The target is ADP-ribose pyrophosphatase from Aurantimonadaceae.

Target sequence: MMQLHFDETKVLVYARRGEMLLVFDEPDCPQVLTQVPGGTVEPGETPREAAFREFAEETGFAIAPPLHELGVQQHRYEHDGRLIRHERHCYAFDAPDELPAEWHHVEGQPSQGEPVLFRLFWIPLAEARLRLGYAMSEMLSAPFFHPR

Starting binder sequence: MSFLDIDFDPGVSLQMRYRFLGVFYLMWEELGDPEEAKELFLRVYRRYREEGAETREEFRRIAREALEEELARR

In silico complex, binder last:
Amino acid sequence: MMQLHFDETKVLVYARRGEMLLVFDEPDCPQVLTQVPGGTVEPGETPREAAFREFAEETGFAIAPPLHELGVQQHRYEHDGRLIRHERHCYAFDAPDELPAEWHHVEGQPSQGEPVLFRLFWIPLAEARLRLGYAMSEMLSAPFFHPR
Amino acid sequence: MSFLDIDFDPGVSLQMRYRFLGVFYLMWEELGDPEEAKELFLRVYRRYREEGAETREEFRRIAREALEEELARR
């Protein structure tokens, strides 16, 4: 019997600087699509707490308050005959100018396996709408990205 | 600014900083001052260790209690 339910709670963090969005890929894993920082909410952790932790772990930099809620996205796919569903709590903040144009960061506290090398860089929001993998571009429709 | 730029006492390991970073930033948002948040975080961490606590829920409970105490003094 297939078990249909939410398997993991995830967070995504959209760091904006002007018309640019912070993204990353994995130079050692070309099959990994371009993403925004994020990860799995751990047991006993709130999604907001996870957003601060995951951003720091993946980028080496701290979120600059205030952290804005963009909304919750449901992302589903099939793997090995199982229906997988991620409930994604999405956040955004305006990044300070001190963050570099591009840098590499090795995951500081890997939960499993070898440390992962991340390459962080900025792309225009217009490009991100077309380029982000894993349906992460959907949150770029949020009011945060469309000021009046 | 990197979260690694925050000057914690030597008694707070890097692993603990990552593990409880979200609670530190919540304190910062609530208090409006990172130095006050740092002081409160260190008090919470000491209580956590003194209780022999092991879970995030325990850390968050202790942090909530301490934050409520601090806000009540204002």
């Amino acid at each position: 019997m297939m078990q249909l339910h939410f398997d993991e709670t995830k967070v995504l963090v959209y760091a904006r600087r002007g018309e640019m969005l912070l993204v990353f890929d994995e130079p050692d894993c070309p099959q990994v699509l371009t993403q925004v920082p994020g990860g799995t909410v751990e047991p006993g952790e709130t999604p907001r707490e996870a957003a601060f932790r995951e951003f720091a772990e993946e980028t080496g930099f701290a979120i600059a308050p205030p952290l804005h809620e963009l909304g919750v996205q449901q992302h589903r796919y099939e793997h090995d005959g199982r229906l997988i569903r991620h409930e994604r709590h999405c956040y955004a903040f305006d990044a300070p100018d001190e963050l570099p144009a591009e840098w590499h960061h090795v995951e500081g506290q890997p939960s499993q396996g070898e440390p992962v090398l991340f390459r962080l860089f900025w792309i225009p929001l217009a490009e991100a709408r077309l380029r982000l993998g894993y349906a992460m571009s959907e949150m770029l429709s949020a009011p945060f990205f469309h000021p009046r | 600014m990197s979260f690694l730029d925050i000057d914690f006492d030597p008694g707070v390991s890097l692993q603990m900083r990552y593990r409880f970073l979200g609670v530190f930033y919540l304190m910062w948002e609530e208090l409006g001052d990172p130095e006050e948040a740092k002081e409160l975080f260190l008090r919470v961490y000491r209580r956590y260790r003194e209780e022999g606590a092991e879970t995030r829920e325990e850390f968050r409970r202790i942090a909530r209690e301490a934050l409520e105490e601090e806000l009540a003094r204002r």

All structures and binding effects described here are predicted by computation, not measured.

## Round 1: positions 1, 2, 15 and 57

What happens when the binder takes M to L at position 1, S to A at 2, Q to K at 15 and E to L at 57?

The modelled interface improves, and this variant becomes the parent. Unlike the starting binder, it docks in a credible way. Its K15, on helix 1, grazes target Q109, and L57, on helix 3, rests against target G44, while L1 and A2 make no lasting contact. No single mutation can be credited.

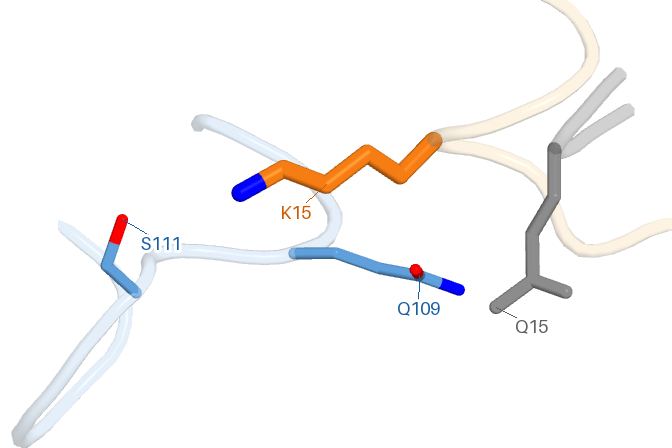
Q to K at binder position 15 near target Q109 and S111, with the old side chain gray, the new one orange and target residues blue. Each close-up shows one of several predicted models, with close polar atoms joined by dashes; the text follows the consensus of the predictions, so the two can differ.

## Round 2: positions 3, 15, 56 and 60

What follows from F to S at position 3, K to D at 15, R to L at 56 and R to K at 60?

Computed binding goes down, so the parent stays. In the parent, F3 touches target A62, while R56 and R60 form salt bridges with target E42 and E49, respectively. The variant cannot be placed reliably. Losing positive charge near these glutamates may contribute.

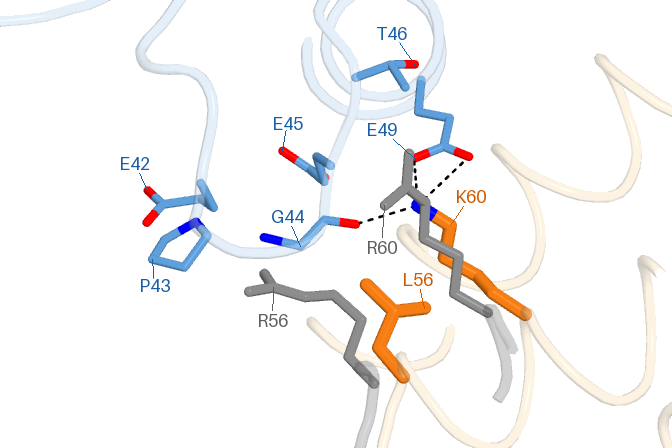
R to K at binder position 60 and R to L at 56, with target E42, P43, G44 and E49.

## Round 3: positions 18 and 64

How does the binder fare with Y to L at position 18 and R to E at 64?

The pair is expected to hurt and is dropped. The parent's Y18 lies against target R53, A56 and E57, whereas R64 has no stable partner. Docking becomes uncertain, perhaps because leucine cannot cover that helical surface as a ring does, though the charge reversal could also matter.

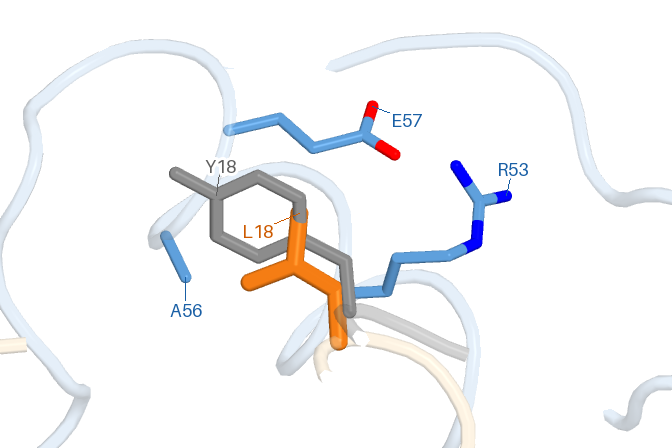
Y to L at binder position 18, with target R53, A56 and E57.

## Round 4: position 15

What does K to L at position 15 do alone?

It is predicted to destabilize the complex, so lysine stays. Binder K15 only brushes target Q109, which hardly explains why the variant loses its defined placement. A positive, polar side chain may suit the neighborhood of target E57 better than a hydrophobic one.

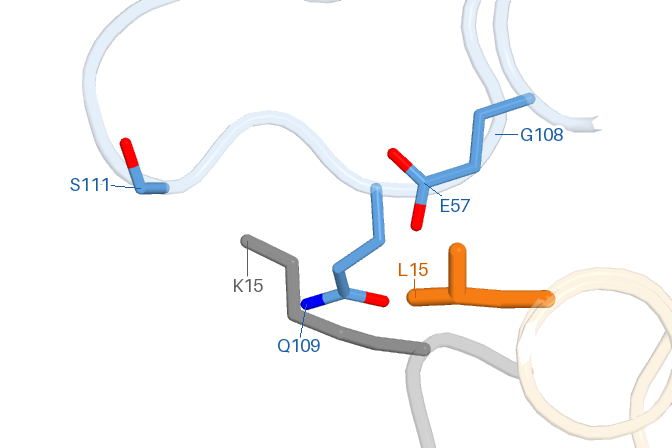
K to L at binder position 15, with target E57, G108, Q109 and S111.

## Round 5: position 25

How does Y to W at position 25 affect the complex?

The modelled interface deteriorates, and the parent is kept. Binder Y25, on helix 1, sits against target F52 and A62. With tryptophan, no dependable arrangement emerges, suggesting that the double ring is too bulky here.

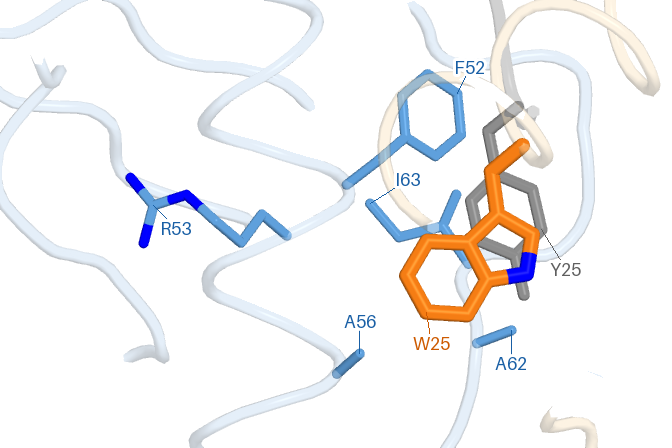
Y to W at binder position 25, with target F52 and A62.

## Round 6: positions 14, 22, 26 and 60

What comes of L to F at position 14, G to S at 22, L to F at 26 and R to M at 60?

Computed binding falls, and the set is discarded. In the parent, L14 meets target Q109, G22 and L26 face the target helix around E49 and F52, and R60 pairs with target E49. The variant's placement is unclear. Crowding and the lost charge are both plausible causes.

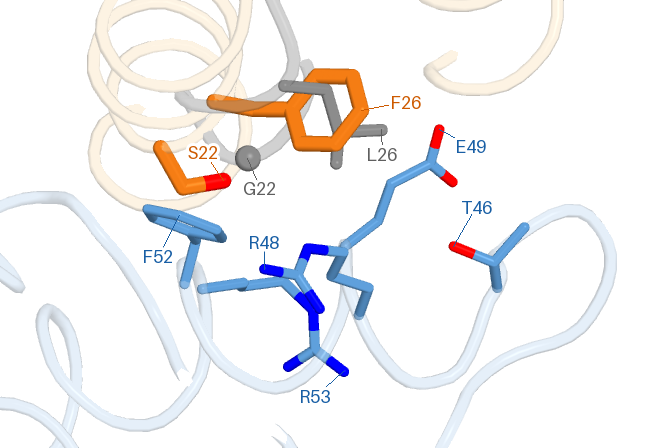
L to F at binder position 26 and G to S at 22, with target R48, E49, F52 and R53.

## Round 7: position 60

What does R to M at position 60 do by itself?

It is expected to hurt, so arginine remains. Binder R60 hydrogen-bonds to the backbone of target G44 and forms a salt bridge with target E49. Methionine can replace neither interaction, and the binder no longer docks reliably. The charged tip therefore seems to matter beyond side-chain length.

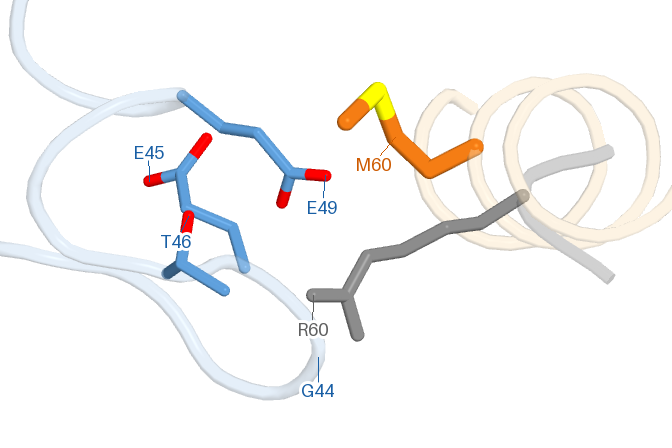
R to M at binder position 60, with target G44, E45 and E49.

## Round 8: position 22

What is the effect of G to N at position 22?

Computed binding drops sharply, and the parent stands. Binder G22 lies just within reach of target E49, F52 and R53. Asparagine leaves the complex without a well-defined arrangement, probably because its polar amide fits poorly in the narrow space between the helices.

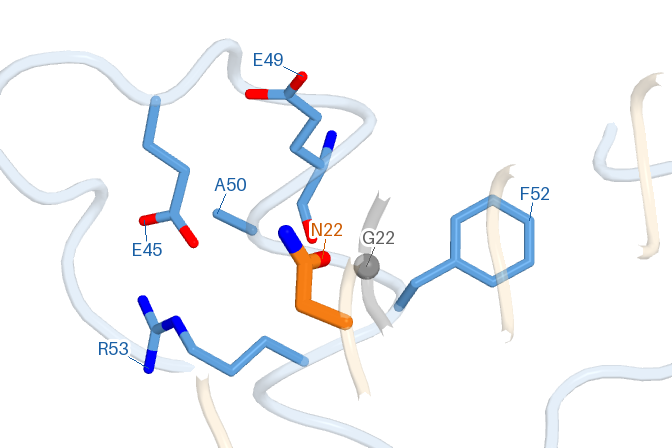
G to N at binder position 22, with target E49, F52 and R53.

## Round 9: position 25

What is the effect of Y to L at position 25?

Computed binding rises sharply, giving a new parent. L25 keeps tyrosine's contact with target F52 but gives up A62. Binder L21 now reaches target A62, W28 reaches target A64, and R60 gains a salt bridge with target E42. Meanwhile, binder F3, L26 and R56 lose their links to target A62, E49 and E42, respectively. The smaller hydrophobic side chain may let helix 1 settle more comfortably.

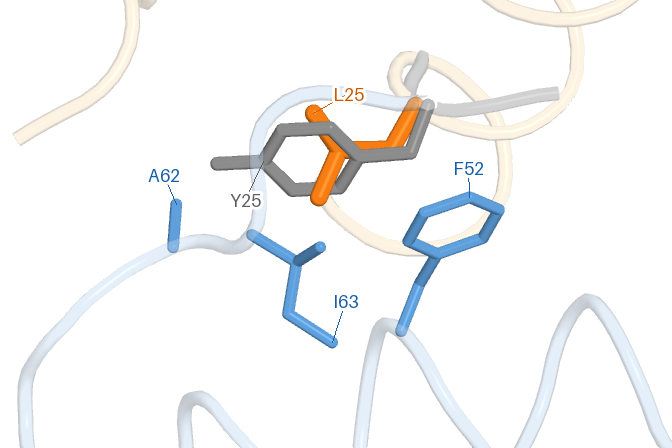
Y to L at binder position 25, with target F52, A62 and I63.

## Round 10: positions 56 and 57

How do R to F at position 56 and L to E at 57 play out?

They are predicted to destabilize the complex greatly and are not kept. Neither parent residue now engages the target steadily. In the variant, F56 touches target E49, while binder E57 has no partner. Despite other new contacts, binder L21 and W28 lose target A62 and A64, suggesting an unfavorable shift of helix 1.

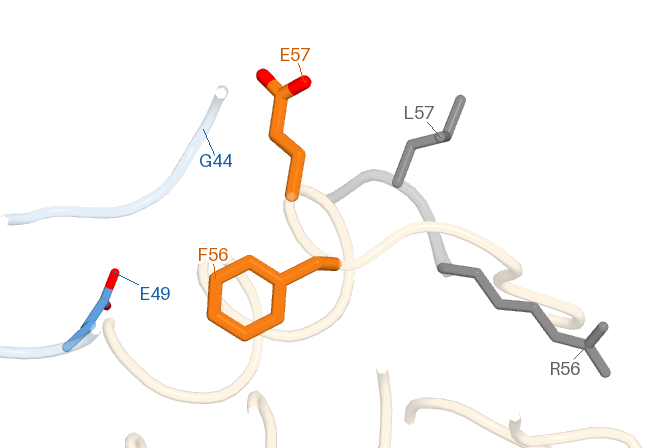
R to F at binder position 56 and L to E at 57 near target G44 and E49, with the old binder laid onto the new pose.

## Round 11: positions 22 and 56

What if G to A at position 22 accompanies R to F at 56?

The modelled interface deteriorates, leaving the parent in place. Both new side chains meet target E49, where glycine made only light contact and arginine none. However, binder W28 loses target A64, and binder R19 stops packing against target R53 while sitting near its like charge. The two mutations' effects cannot be separated here.

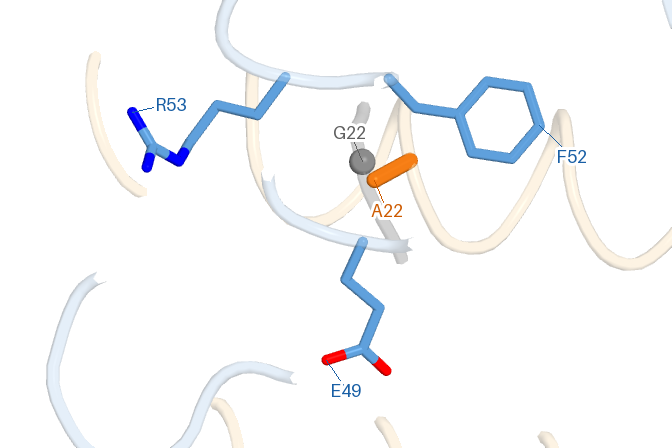
G to A at binder position 22, with target E49, F52 and R53.

## Round 12: position 7

What does D to E at position 7 bring?

Computed binding is essentially unchanged, and the parent is retained. Neither acid holds a target contact from this loop position, although binder F3 regains target A62. That fits a conservative swap outside the interface.

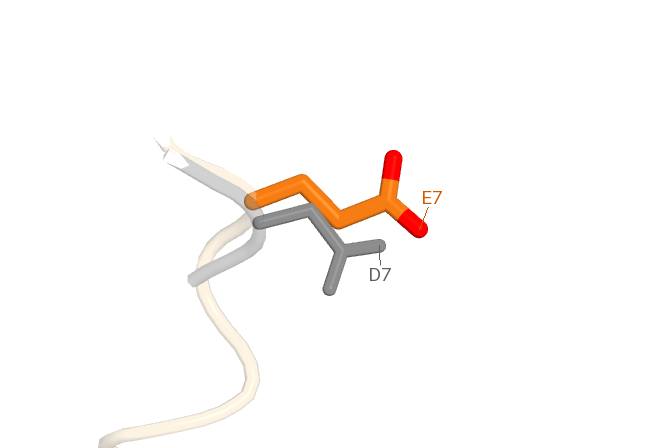
D to E at binder position 7, with no target residue close enough to draw.

## Round 13: positions 14, 19, 25 and 60

What results from L to V at position 14, R to E at 19, L to R at 25 and R to K at 60?

The combination is expected to hurt badly and is dropped. The parent's R19 pairs with target E42, R60 with target E42, E45 and E49, and L25 leans on target F52. The variant finds no convincing placement. An acid facing a glutamate and a charge facing a hydrophobic patch are likely liabilities, though neither is tested alone.

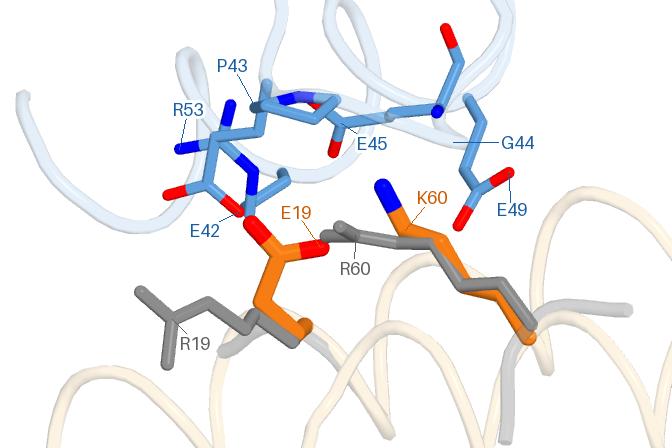
R to K at binder position 60 and R to E at 19 near target E42, E45, E49 and R53, with the variant laid onto the parent's pose.

## Round 14: positions 23 and 26

How does the complex respond to V to H at position 23 and L to K at 26?

The modelled interface deteriorates severely, so the parent stays. Its V23 skims target E49, and L26 rests on target R48. Docking becomes uncertain, possibly because lysine repels that arginine or histidine crowds the interface.

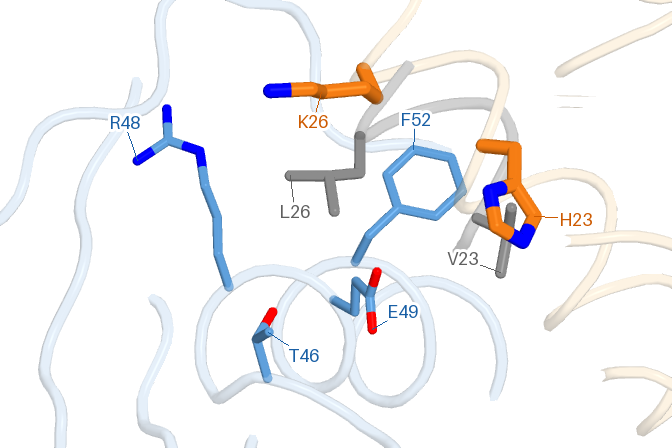
L to K at binder position 26 and V to H at 23, with target R48, E49 and F52.

## Round 15: positions 14 and 25

What about L to V at position 14 with L to A at 25?

Computed binding goes down, and neither is kept. Position 14 loses its faint contact with target G108 and Q109. A25 still meets target F52, but binder L26 loses target R48, and R60 loses its salt bridge with target E49. Alanine may fill the space less well than leucine, though V14 could contribute.

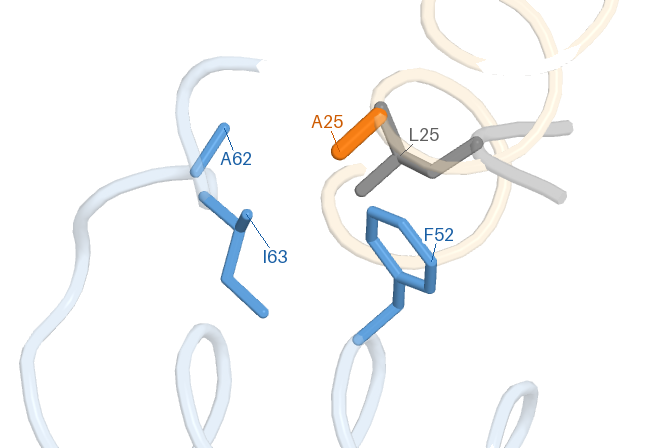
L to A at binder position 25, with target F52, A62 and I63.

## Round 16: positions 22 and 26

What if G to A at position 22 accompanies L to V at 26?

The pair is predicted to stabilize the complex and is kept. A22 sits against target E49 and R53, which glycine only grazed, and V26 trades leucine's contact with target R48 for E49 and F52. Binder F3 regains target A62, although some contacts lapse, including R60's hydrogen bond to target P43. Since A22 also appears in round 11, its value may depend on the accompanying mutation.

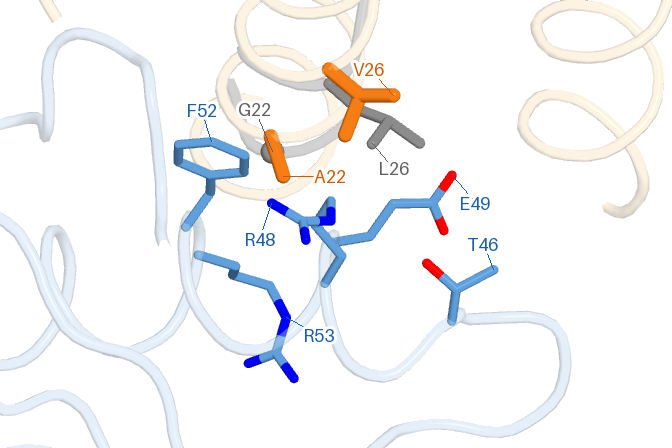
L to V at binder position 26 and G to A at 22, with target R48, E49, F52 and R53.

## What the target favors

The round 16 design is the best overall, with computed binding far above the start. It carries L1, A2, K15 and L57 from round 1, L25 from round 9, and A22 and V26.

Final binder sequence: LAFLDIDFDPGVSLKMRYRFLAVFLVMWEELGDPEEAKELFLRVYRRYREEGAETRLEFRRIAREALEEELARR

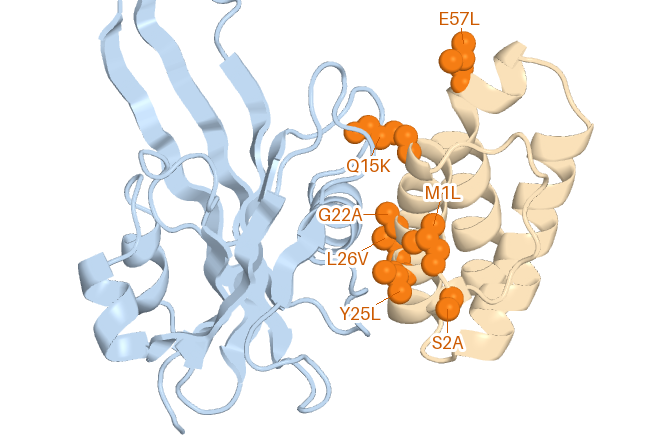
The final complex, with the target pale blue, the binder pale orange and side chains that differ from the start as orange spheres.

The predictions favor a binder helix with compact, nonpolar side chains facing target E49, F52 and R53: leucine at 25, and alanine at 22 together with valine at 26. Around them, binder Y18 covers target A56 and E57, F3 and L21 meet target A62, and W28 lies against target A64 and P65.

They also favor complementary charges around this core. Binder R60 pairs with target E42, E45 and E49, R19 with target E42, K15 with target E57, and E29 with target R48. Of these, only positions 15 and 60 are tested individually.

The predictions argue against asparagine at 22, large aromatic rings at 25, and hydrophobic replacements at 15 or 60. Less certainly, because the mutations come in groups, they disfavor leucine at 18, an acid at 19, alanine at 25, positive charge at 25 or 26, and phenylalanine at 56.